# Fitting an antibody to a bacterial Smr domain

The surface that this antibody Fv covers belongs to a bacterial Smr domain-containing protein. It takes in an N-terminal stretch of acidic and hydrophobic residues, one face of a helix, and neighbouring strands and loops.

Target sequence: MADEPVDLPIDGVLDLHQFMPKEAIAVVEAYLDECQRAGIKVVRIIHGKGKGVMRERVHGYLKRHPEVIGYSLGGAVGGWGATVVRLR

Starting design: VH: QVQLVQSGAEVKKPGSSVKVSCKASGGTLDWFLVSWVRQAPGQGLEYLGEVLPVVNFANYNKKFKGRVTITADKSTSTAYMELSSLRSEDTAVYYCARGNSVSGSFGNAGYYWGQGTMVTVSS VL: DVVMTQSPLSLPVTLGQPASISCRSSQSLLNVEGNNLLNWFQQRPGQSPRRLIYKASNRASGVPDRFSGSGSGTDFTLKISRVEAEDVGVYYCMQSLDQPPTFGQGTKLEIK

The predicted pose of the binder on its target:
């Protein structure tokens, strides 16, 4: 048992680095929906610092989301590479 | 415990296509990247691509540009890899692998592996 | 593509002795969160690969503590503190920072 891999539950962290910016919004939408089902109210979305294309797409989507009460660029660790989202 | 069971060995002619399946039991594929990796006889590992089943979005290694298609069917917990225009150098064992988390800390590949599918391309 | 270079490619080891495998990447594997996205896999004879280490130094679930990973940036090491018979196989490093993920050539560990 200790030698077997285990699934980790959805924990409110989504890393977008493996997704193209144009597909990322569908992933974010599905993830936030699953977080709401699981009662997770604080979600951290990792989008990177680069030229900000992914960040801008994510922020544009969050701005229109009816269940998002607010979002901000991440905390001390990760800083500009992540967005912290609060759900209703 | 999640188990990934792949379809059986195949012998193919050059120029044809092969479609390998990877079915999960004891768990789901939905929120986990499913990756495809191959290993030619006596050689190392080579990444082909991956799919996130919940949105059926795939990434591909550009080396296989246009020849590989990776999909998933959530209703059957099955991922598929199709390789077209087969060549003798495509002879390999093809593995599927699933991660154990969507989160970026663990969101890529390789916690659960299928048993492998031998694909032999010979004229 | 990021090139991953392992050394040695063949590693005969006496039972109970330590083993060390090196992996070098052609670019830094450090992501924006400060994690090195370097993985180690073990493939025992006739078996599918098994993940040993993720993020350079974290053991995967069920991996014995005699396995450890270290390194940062471009230089990484897998160590086995005391080699056991079950450790025979081929060891691969893999970067997962940049698409496509790429593997080292493999290091074959054998008991001498």
């Amino acid at each position: 048992m200790a030698d077997e891999p285990v699934d980790l539950p959805i924990d409110g962290v989504l890393d977008l680095h493996q997704f193209m910016p144009k597909e990322a919004i569908a992933v974010v939408e599905a993830y936030l929906d699953e977080c709401q089902r699981a009662g997770i109210k604080v979600v951290r979305i990792i989008h990177g610092k680069g030229k900000g294309v992914m960040r801008e797409r994510v922020h544009g989507y969050l701005k229109r989301h009816p269940e998002v009460i607010g979002y901000s660029l991440g905390g001390a660790v990760g800083g500009w590479g992540a967005t912290v989202v609060r759900l209703r | 415990q999640v188990q990934l069971v792949q379809s059986g060995a195949e012998v193919k002619k050059p120029g044809s296509s092969v479609k390998v399946s990877c079915k999960a039991s004891g768990g789901t594929l939905d929120w986990f990247l499913v990756s495809w990796v191959r290993q030619a006889p006596g050689q190392g590992l080579e990444y082909l691509g991956e799919v996130l089943p919940v949105v059926n979005f795939a990434n591909y290694n550009k080396k296989f540009k246009g020849r590989v298609t990776i999909t998933a069917d959530k209703s059957t917990s099955t991922a598929y890899m199709e390789l077209s225009s087969l060549r003798s150098e495509d002879t390999a064992v093809y593995y599927c692998a699933r991660g154990n988390s969507v989160s970026g800390s663990f969101g890529n590949a390789g916690y659960y592996w299928g048993q492998g599918t031998m694909v032999t391309v010979s004229s | 593509d990021v090139v991953m270079t392992q050394s040695p490619l063949s590693l005969p080891v006496t039972l109970g002795q330590p083993a060390s495998i090196s992996c070098r990447s052609s670019q830094s594997l450090l992501n924006v969160e400060g994690n090195n996205l370097l993985n180690w896999f073990q493939q025992r004879p006739g078996q599918s690969p098994r993940r040993l280490i993720y993020k350079a130094s974290n053991r995967a679930s069920g991996v014995p503590d005699r396995f450890s990973g270290s390194g940062s940036g471009t230089d990484f090491t897998l160590k086995i503190s005391r080699v056991e018979a079950e450790d025979v196989g081929v060891y691969y490093c893999m970067q997962s920072l940049d698409q496509p993920p790429t593997f080292g050539q493999g290091t074959k560990l054998e008991i001498k």

All structures and effects described here are computed, and none is measured by experiment. Binder residues are marked HC (heavy chain) or LC (light chain), with numbering sequential along each chain. Each variant is made from the current lead and compared with it. The first lead is the starting design, which cannot be placed on the target with confidence.

## HC S101I and HC Y112F

Problem: How would you rate HC S101I with HC Y112F as a change to binding?

Solution: Harmful, the prediction says. Both substitutions remove a hydroxyl from CDR-H3, but neither design has a reliable pose to show why that would matter. The starting design remains the lead.

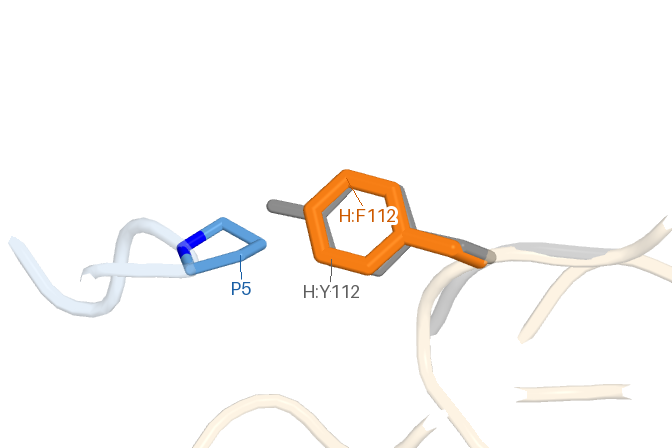
HC Y112F near target Pro5, with the old side chain in gray, the new one in orange and the target in blue. Each close-up shows one of several predicted models, with close polar atoms joined by dashes; the description keeps to bonds found in a majority of the models.

## HC L33D and LC S61K

Problem: Does binding survive HC L33D and LC S61K intact?

Solution: No, it is predicted to weaken. CDR-H1 trades a hydrophobic side chain for an acid, and CDR-L2 gains a positive charge. With the pose still uncertain, we cannot blame either one.

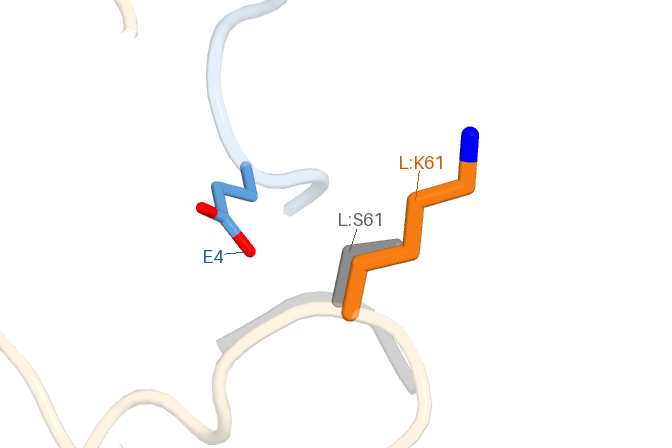
LC S61K near target Glu4.

## HC R98G and LC E33F

Problem: Could you tell me whether HC R98G with LC E33F is likely to hurt the interaction?

Solution: Yes, it is expected to hurt. CDR-H3 loses a positive side chain, while CDR-L1 exchanges a negative one for an aromatic ring. No dependable contacts are available to explain the result.

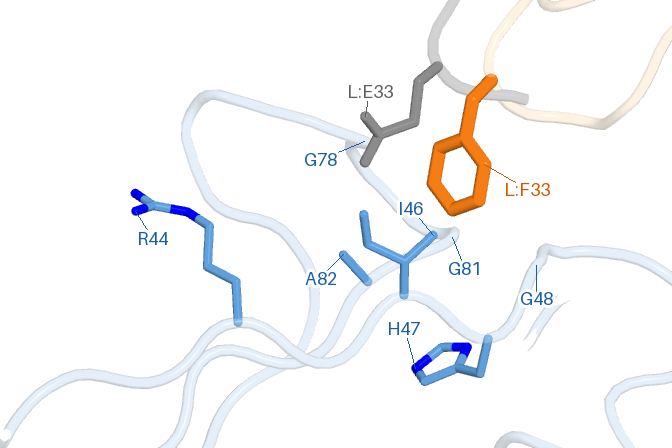
LC E33F with target Arg44, Ile46 and Gly48.

## HC F57H and HC G99Y

Problem: What rating would you give HC F57H with HC G99Y?

Solution: Harmful to predicted binding. The CDR-H2 ring becomes more polar, and a flexible CDR-H3 glycine gives way to a bulky residue. The placement is again unresolved, so the cause stays open.

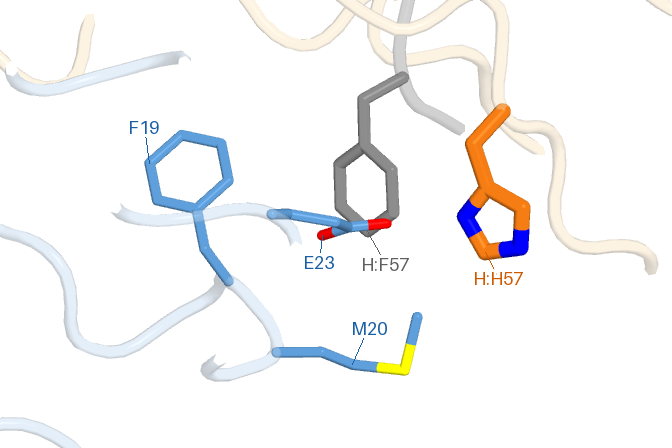
HC F57H with target Phe19, Met20 and Glu23.

## HC N100Q and LC P101I

Problem: Does binding come through HC N100Q and LC P101I intact?

Solution: Yes, and it is predicted to improve greatly. This variant becomes the current lead, and both substitutions carry forward.

The antibody now adopts a credible pose, yet neither HC Gln100 in CDR-H3 nor LC Ile101 in CDR-L3 touches the target consistently. A longer amide or the removal of proline's backbone constraint may let the loops settle differently. That is an inference, and we cannot divide the credit.

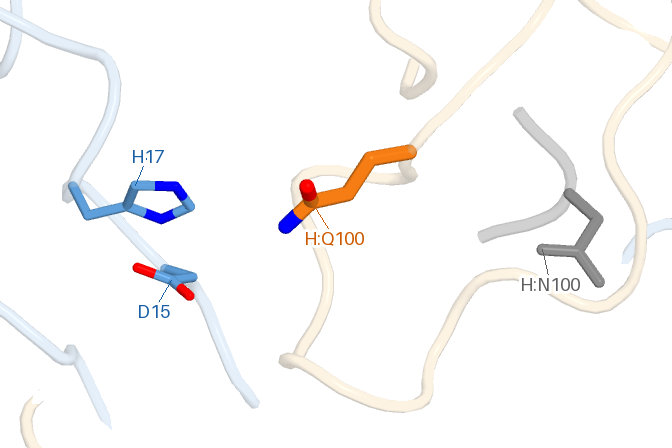
HC N100Q with target Asp15 and His17.

## HC G26Y and HC G104Y

Problem: Would you expect HC G26Y with HC G104Y to hurt the interaction?

Solution: Yes, the predicted loss is large. In the lead, HC Gly26 of CDR-H1 makes no lasting contact, whereas HC Gly104 of CDR-H3 forms a backbone-to-backbone hydrogen bond with target Val13. The variant has no reliable pose, perhaps because an aromatic ring fits poorly so close to that strand.

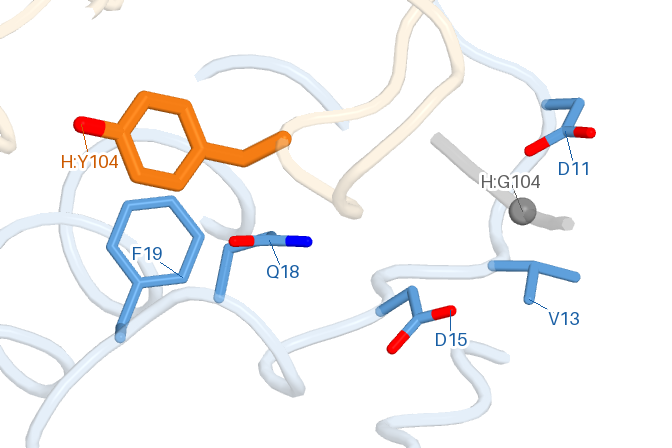
HC G104Y with target Asp11, Val13 and Asp15.

## HC G26Y and HC G104A

Problem: How do you rate HC G26Y when its partner is HC G104A?

Solution: Neutral, by prediction, so the lead stands. HC Tyr26 stays clear of the target, while HC Ala104 lacks the backbone hydrogen bond and only grazes target Asp11 and Val13. That bond appears dispensable. Since this variant and the previous one share HC G26Y, the comparison points to HC Tyr104 as the earlier problem.

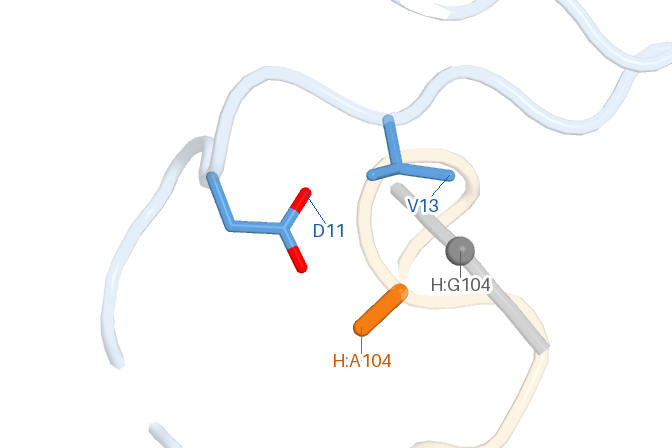
HC G104A with target Asp11 and Val13.

## HC S103L and LC E33T

Problem: Is binding preserved after HC S103L and LC E33T?

Solution: No, modelled binding weakens. HC Ser103 in CDR-H3 hydrogen-bonds to target Asp11, Tyr31 and the Val13 backbone, and leucine replaces those bonds with packing against target Ile10 and Tyr31. In CDR-L1, threonine keeps the contact with target Ile46 but loses the salt bridge from LC Glu33 to target Arg44. Either loss of polar pairing could account for the decline.

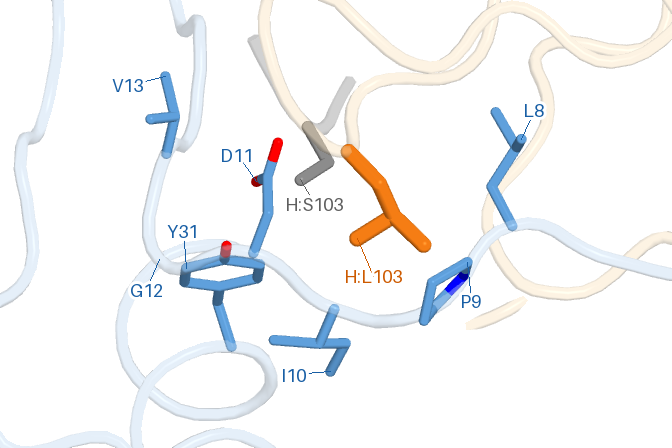
HC S103L with target Ile10, Asp11, Val13 and Tyr31.

## HC F57V and HC Q100L

Problem: Are HC F57V and HC Q100L likely to hurt the interaction?

Solution: No, it is predicted to stay about the same, and the lead is kept. HC Val57 rests against target Phe19 and Glu23 as phenylalanine does, and HC position 100 still makes no stable contact.

Elsewhere, HC Ser101 gains a hydrogen bond to target Gln18, and HC Ser105 gains one to the target Val13 backbone. HC Val102 loses its packing with target Leu14 and its backbone bond to target Asp15, and LC Leu37 leaves target His17. These gains and losses may cancel.

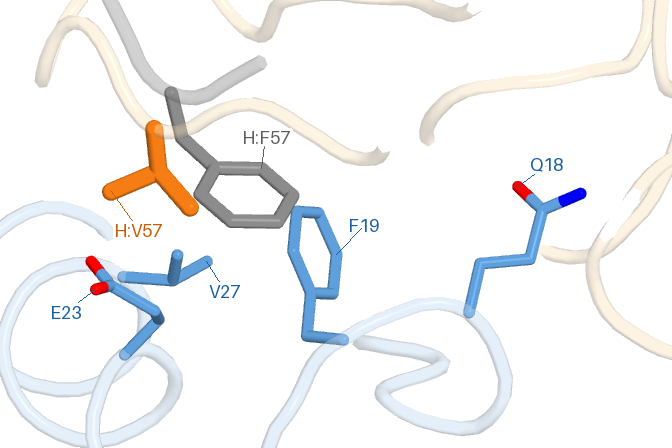
HC F57V with target Phe19, Glu23 and Val27.

## HC G26F and HC W31H

Problem: How would you judge HC G26F with HC W31H?

Solution: Very harmful to predicted binding, and the pose becomes uncertain. In the lead, HC Trp31 of CDR-H1 spans target Pro9 and Ile10 in the N-terminal stretch and target Ala30, Tyr31 and Glu34 on the helix. Histidine is probably too small and polar to cover both. HC position 26 has already tolerated a ring, making tryptophan's loss the likelier cause.

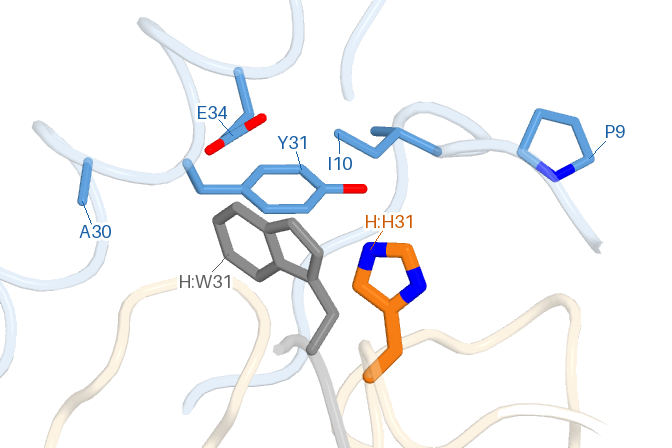
HC W31H with target Pro9, Ile10, Ala30, Tyr31 and Glu34.

## HC L52I and HC S103Y

Problem: Does binding withstand HC L52I and HC S103Y?

Solution: No, it is predicted to weaken sharply, with no trustworthy pose remaining. In the lead, HC Leu52 of CDR-H2 lies against target Phe19 and Val27, a fit that isoleucine's different branching could disturb. Tyrosine probably cannot put its hydroxyl where HC Ser103 bonds to target Asp11 and Tyr31. Either substitution may be responsible.

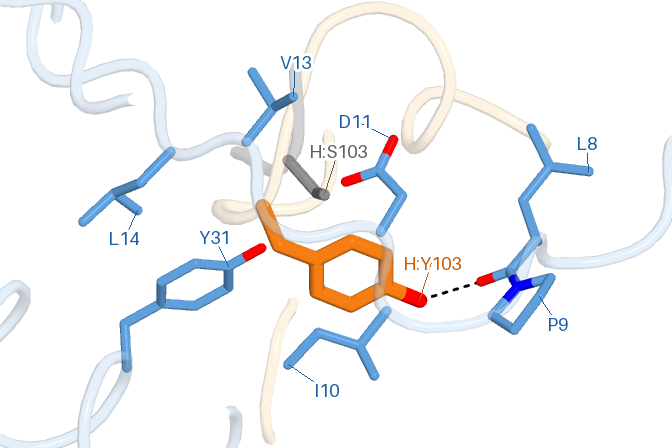
HC S103Y with target Asp11, Val13 and Tyr31.

## HC G26W and LC L97Y

Problem: Can you say whether HC G26W with LC L97Y will hurt the interaction?

Solution: It is expected to change little, and the lead stays. HC Trp26 finds no steady partner, and LC Tyr97 in CDR-L3 only brushes target His17, as leucine does. Larger rings seem to add little at these fringe positions.

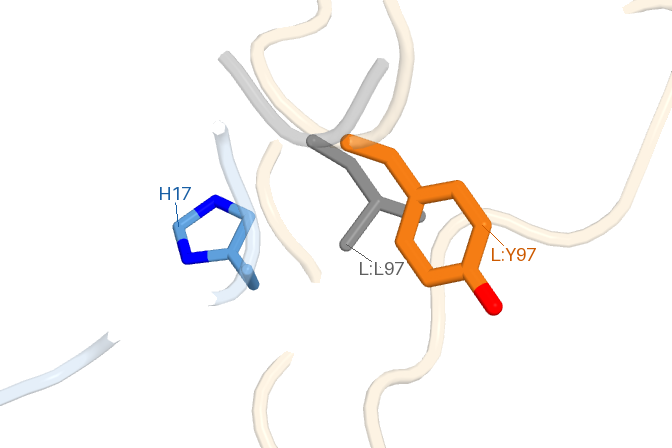
LC L97Y with target His17.

## HC F32K and HC G104W

Problem: What is your verdict on HC F32K with HC G104W?

Solution: Harmful, as computed. HC Lys32 in CDR-H1 turns a glancing contact with target Asp7 into a salt bridge. However, HC Trp104 loses the backbone bond to target Val13 and merely skims that residue and target Asp15, while LC Leu37 loses target His17. An aromatic residue at HC position 104 again accompanies a decline, and may outweigh the new charge pair.

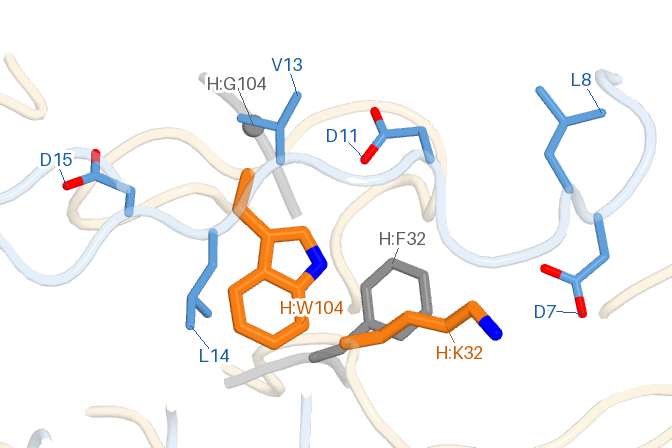
HC G104W and HC F32K with target Asp7, Val13 and Asp15.

## LC V32L and LC L97T

Problem: Does binding remain intact with LC V32L and LC L97T?

Solution: Yes, it is predicted to be about the same. LC Leu32 in CDR-L1 keeps valine's contact with target Gly48 and also reaches target Ile46. LC Thr97 still only grazes target His17, and LC Leu37 loses its packing there. The trade appears even, and the lead is unchanged.

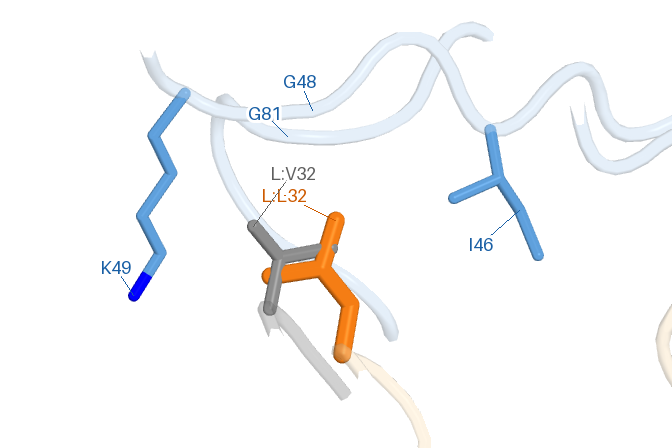
LC V32L with target Ile46, Gly48 and Lys49.

## HC R98K and LC V32L

Problem: Should we expect HC R98K with LC V32L to hurt the interaction?

Solution: No, modelled binding is much the same, and we keep the lead. LC Leu32 sits against target Gly48, as valine does. Lysine retains the charge of HC Arg98 but not its salt bridge with target Asp7, which suggests that this bridge is not essential.

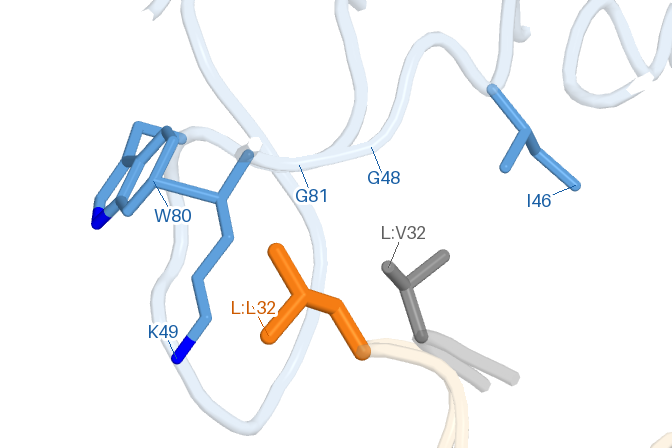
LC V32L with target Ile46, Gly48 and Trp80.

## HC F57V and HC G104E

Problem: How would you rate HC F57V with HC G104E?

Solution: Strongly beneficial, the prediction says. This variant becomes the current lead, with both substitutions carried forward.

HC Val57 maintains the packing against target Phe19 and Glu23. HC Glu104 gives up glycine's backbone bond and lightly touches target Asp11, Val13 and Asp15. These contacts do not explain the gain, especially with an acid placed near two others. HC F57V is neutral alongside HC Q100L, which hints that the glutamate matters, but no variant isolates it.

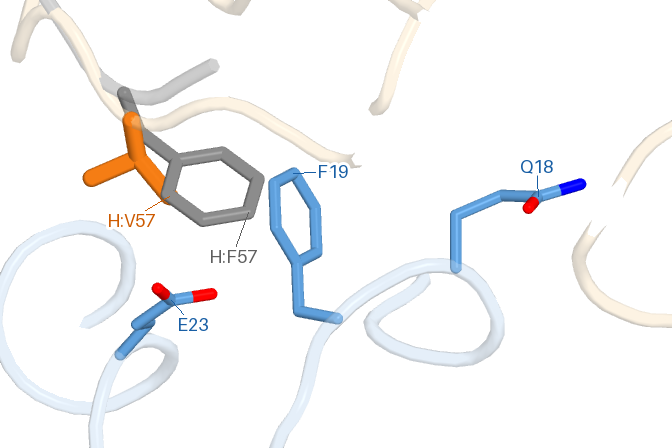
HC F57V with target Gln18, Phe19 and Glu23.

## HC V57L and HC N108D

Problem: Does binding hold up under HC V57L and HC N108D?

Solution: No, it is predicted to weaken. HC Leu57 still meets target Phe19 and Glu23, and HC position 108 in CDR-H3 has no regular contact before or after. HC Ser103 gains packing with target Tyr31, and HC Ser105 gains hydrogen bonds to that residue and the target Val13 backbone. But HC Trp31 loses target Pro9 and Ile10, which may cost more than those additions repay.

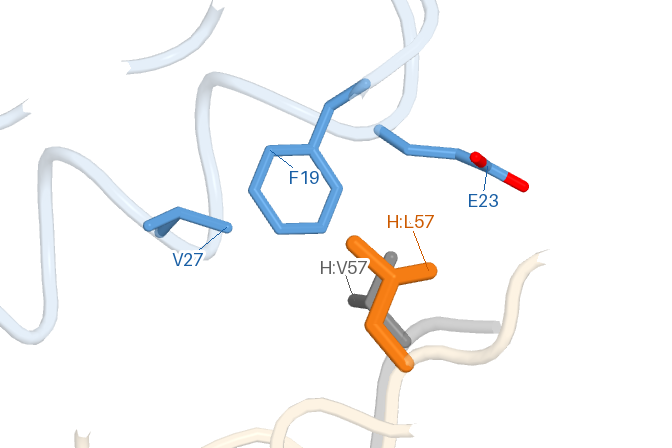
HC V57L with target Phe19, Glu23 and Val27.

## HC W31R and HC F106M

Problem: Could you tell me whether HC W31R with HC F106M is likely to hurt?

Solution: Yes, predicted binding falls steeply, and the pose is no longer reliable. In the lead, HC Trp31 covers target Pro9, Ile10, Ala30 and Tyr31, while HC Phe106 of CDR-H3 covers target Val6, Leu8 and Pro9. A charged arginine and a flexible methionine plausibly match this largely nonpolar patch less well than two broad rings, though their effects cannot be separated.

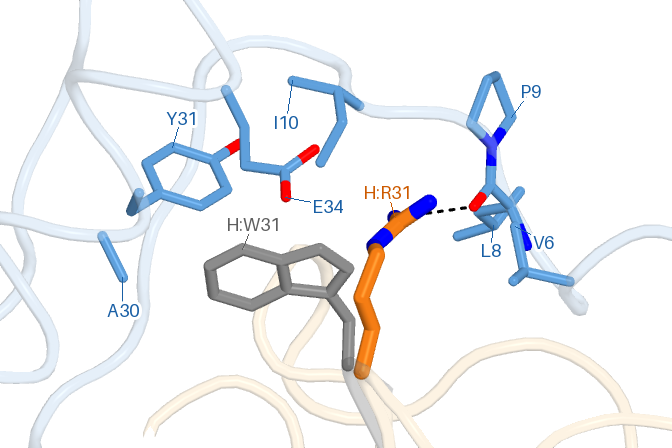
HC W31R with target Pro9, Ile10, Ala30 and Tyr31.

## What this target wants from a binder

The best design overall is the HC F57V and HC G104E variant, which also carries HC N100Q and LC P101I. Its predicted binding is far better than that of the starting design, and its interface is modelled with moderate confidence.

Final design: VH: QVQLVQSGAEVKKPGSSVKVSCKASGGTLDWFLVSWVRQAPGQGLEYLGEVLPVVNVANYNKKFKGRVTITADKSTSTAYMELSSLRSEDTAVYYCARGQSVSESFGNAGYYWGQGTMVTVSS VL: DVVMTQSPLSLPVTLGQPASISCRSSQSLLNVEGNNLLNWFQQRPGQSPRRLIYKASNRASGVPDRFSGSGSGTDFTLKISRVEAEDVGVYYCMQSLDQPITFGQGTKLEIK

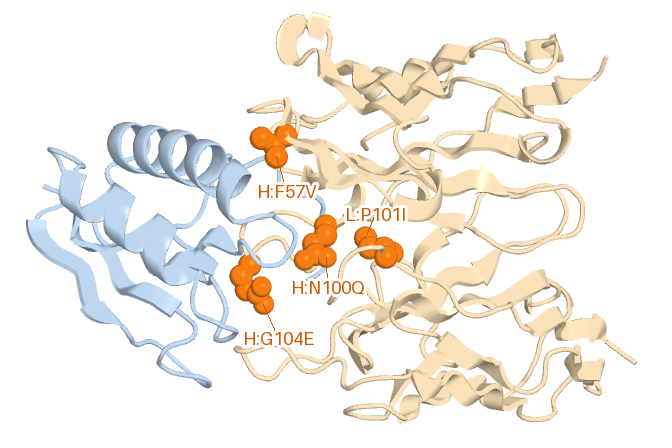
The final complex, with the target in pale blue, the binder in pale orange and the side chains that differ from the start as orange spheres.

The predictions favor aromatic rings at HC Trp31 and HC Phe106, covering the target's N-terminal stretch and adjoining helix. Around target Phe19 they favor aliphatic side chains: HC Leu33, HC Leu52, HC Val57 and HC Val102.

Among polar contacts, they favor a small hydroxyl at HC Ser103 for target Asp11 and Tyr31, and an acid at LC Glu33 for target Arg44. The final model also has HC Ser105 bonding to target Asp11, and HC Asn59, LC Ser96 and LC Gln99 bonding to target Gln18, though no variant substitutes these positions.

The predictions also favor keeping HC Glu104, HC Gln100 and LC Ile101, despite their sparse contacts. They disfavor variants with aromatic rings at HC position 104, bulky residues at HC position 103 or a replacement for HC Trp31, and they show no gain from added bulk at HC position 26 or LC position 97. Because the substitutions come in pairs, these single-position preferences remain inferences.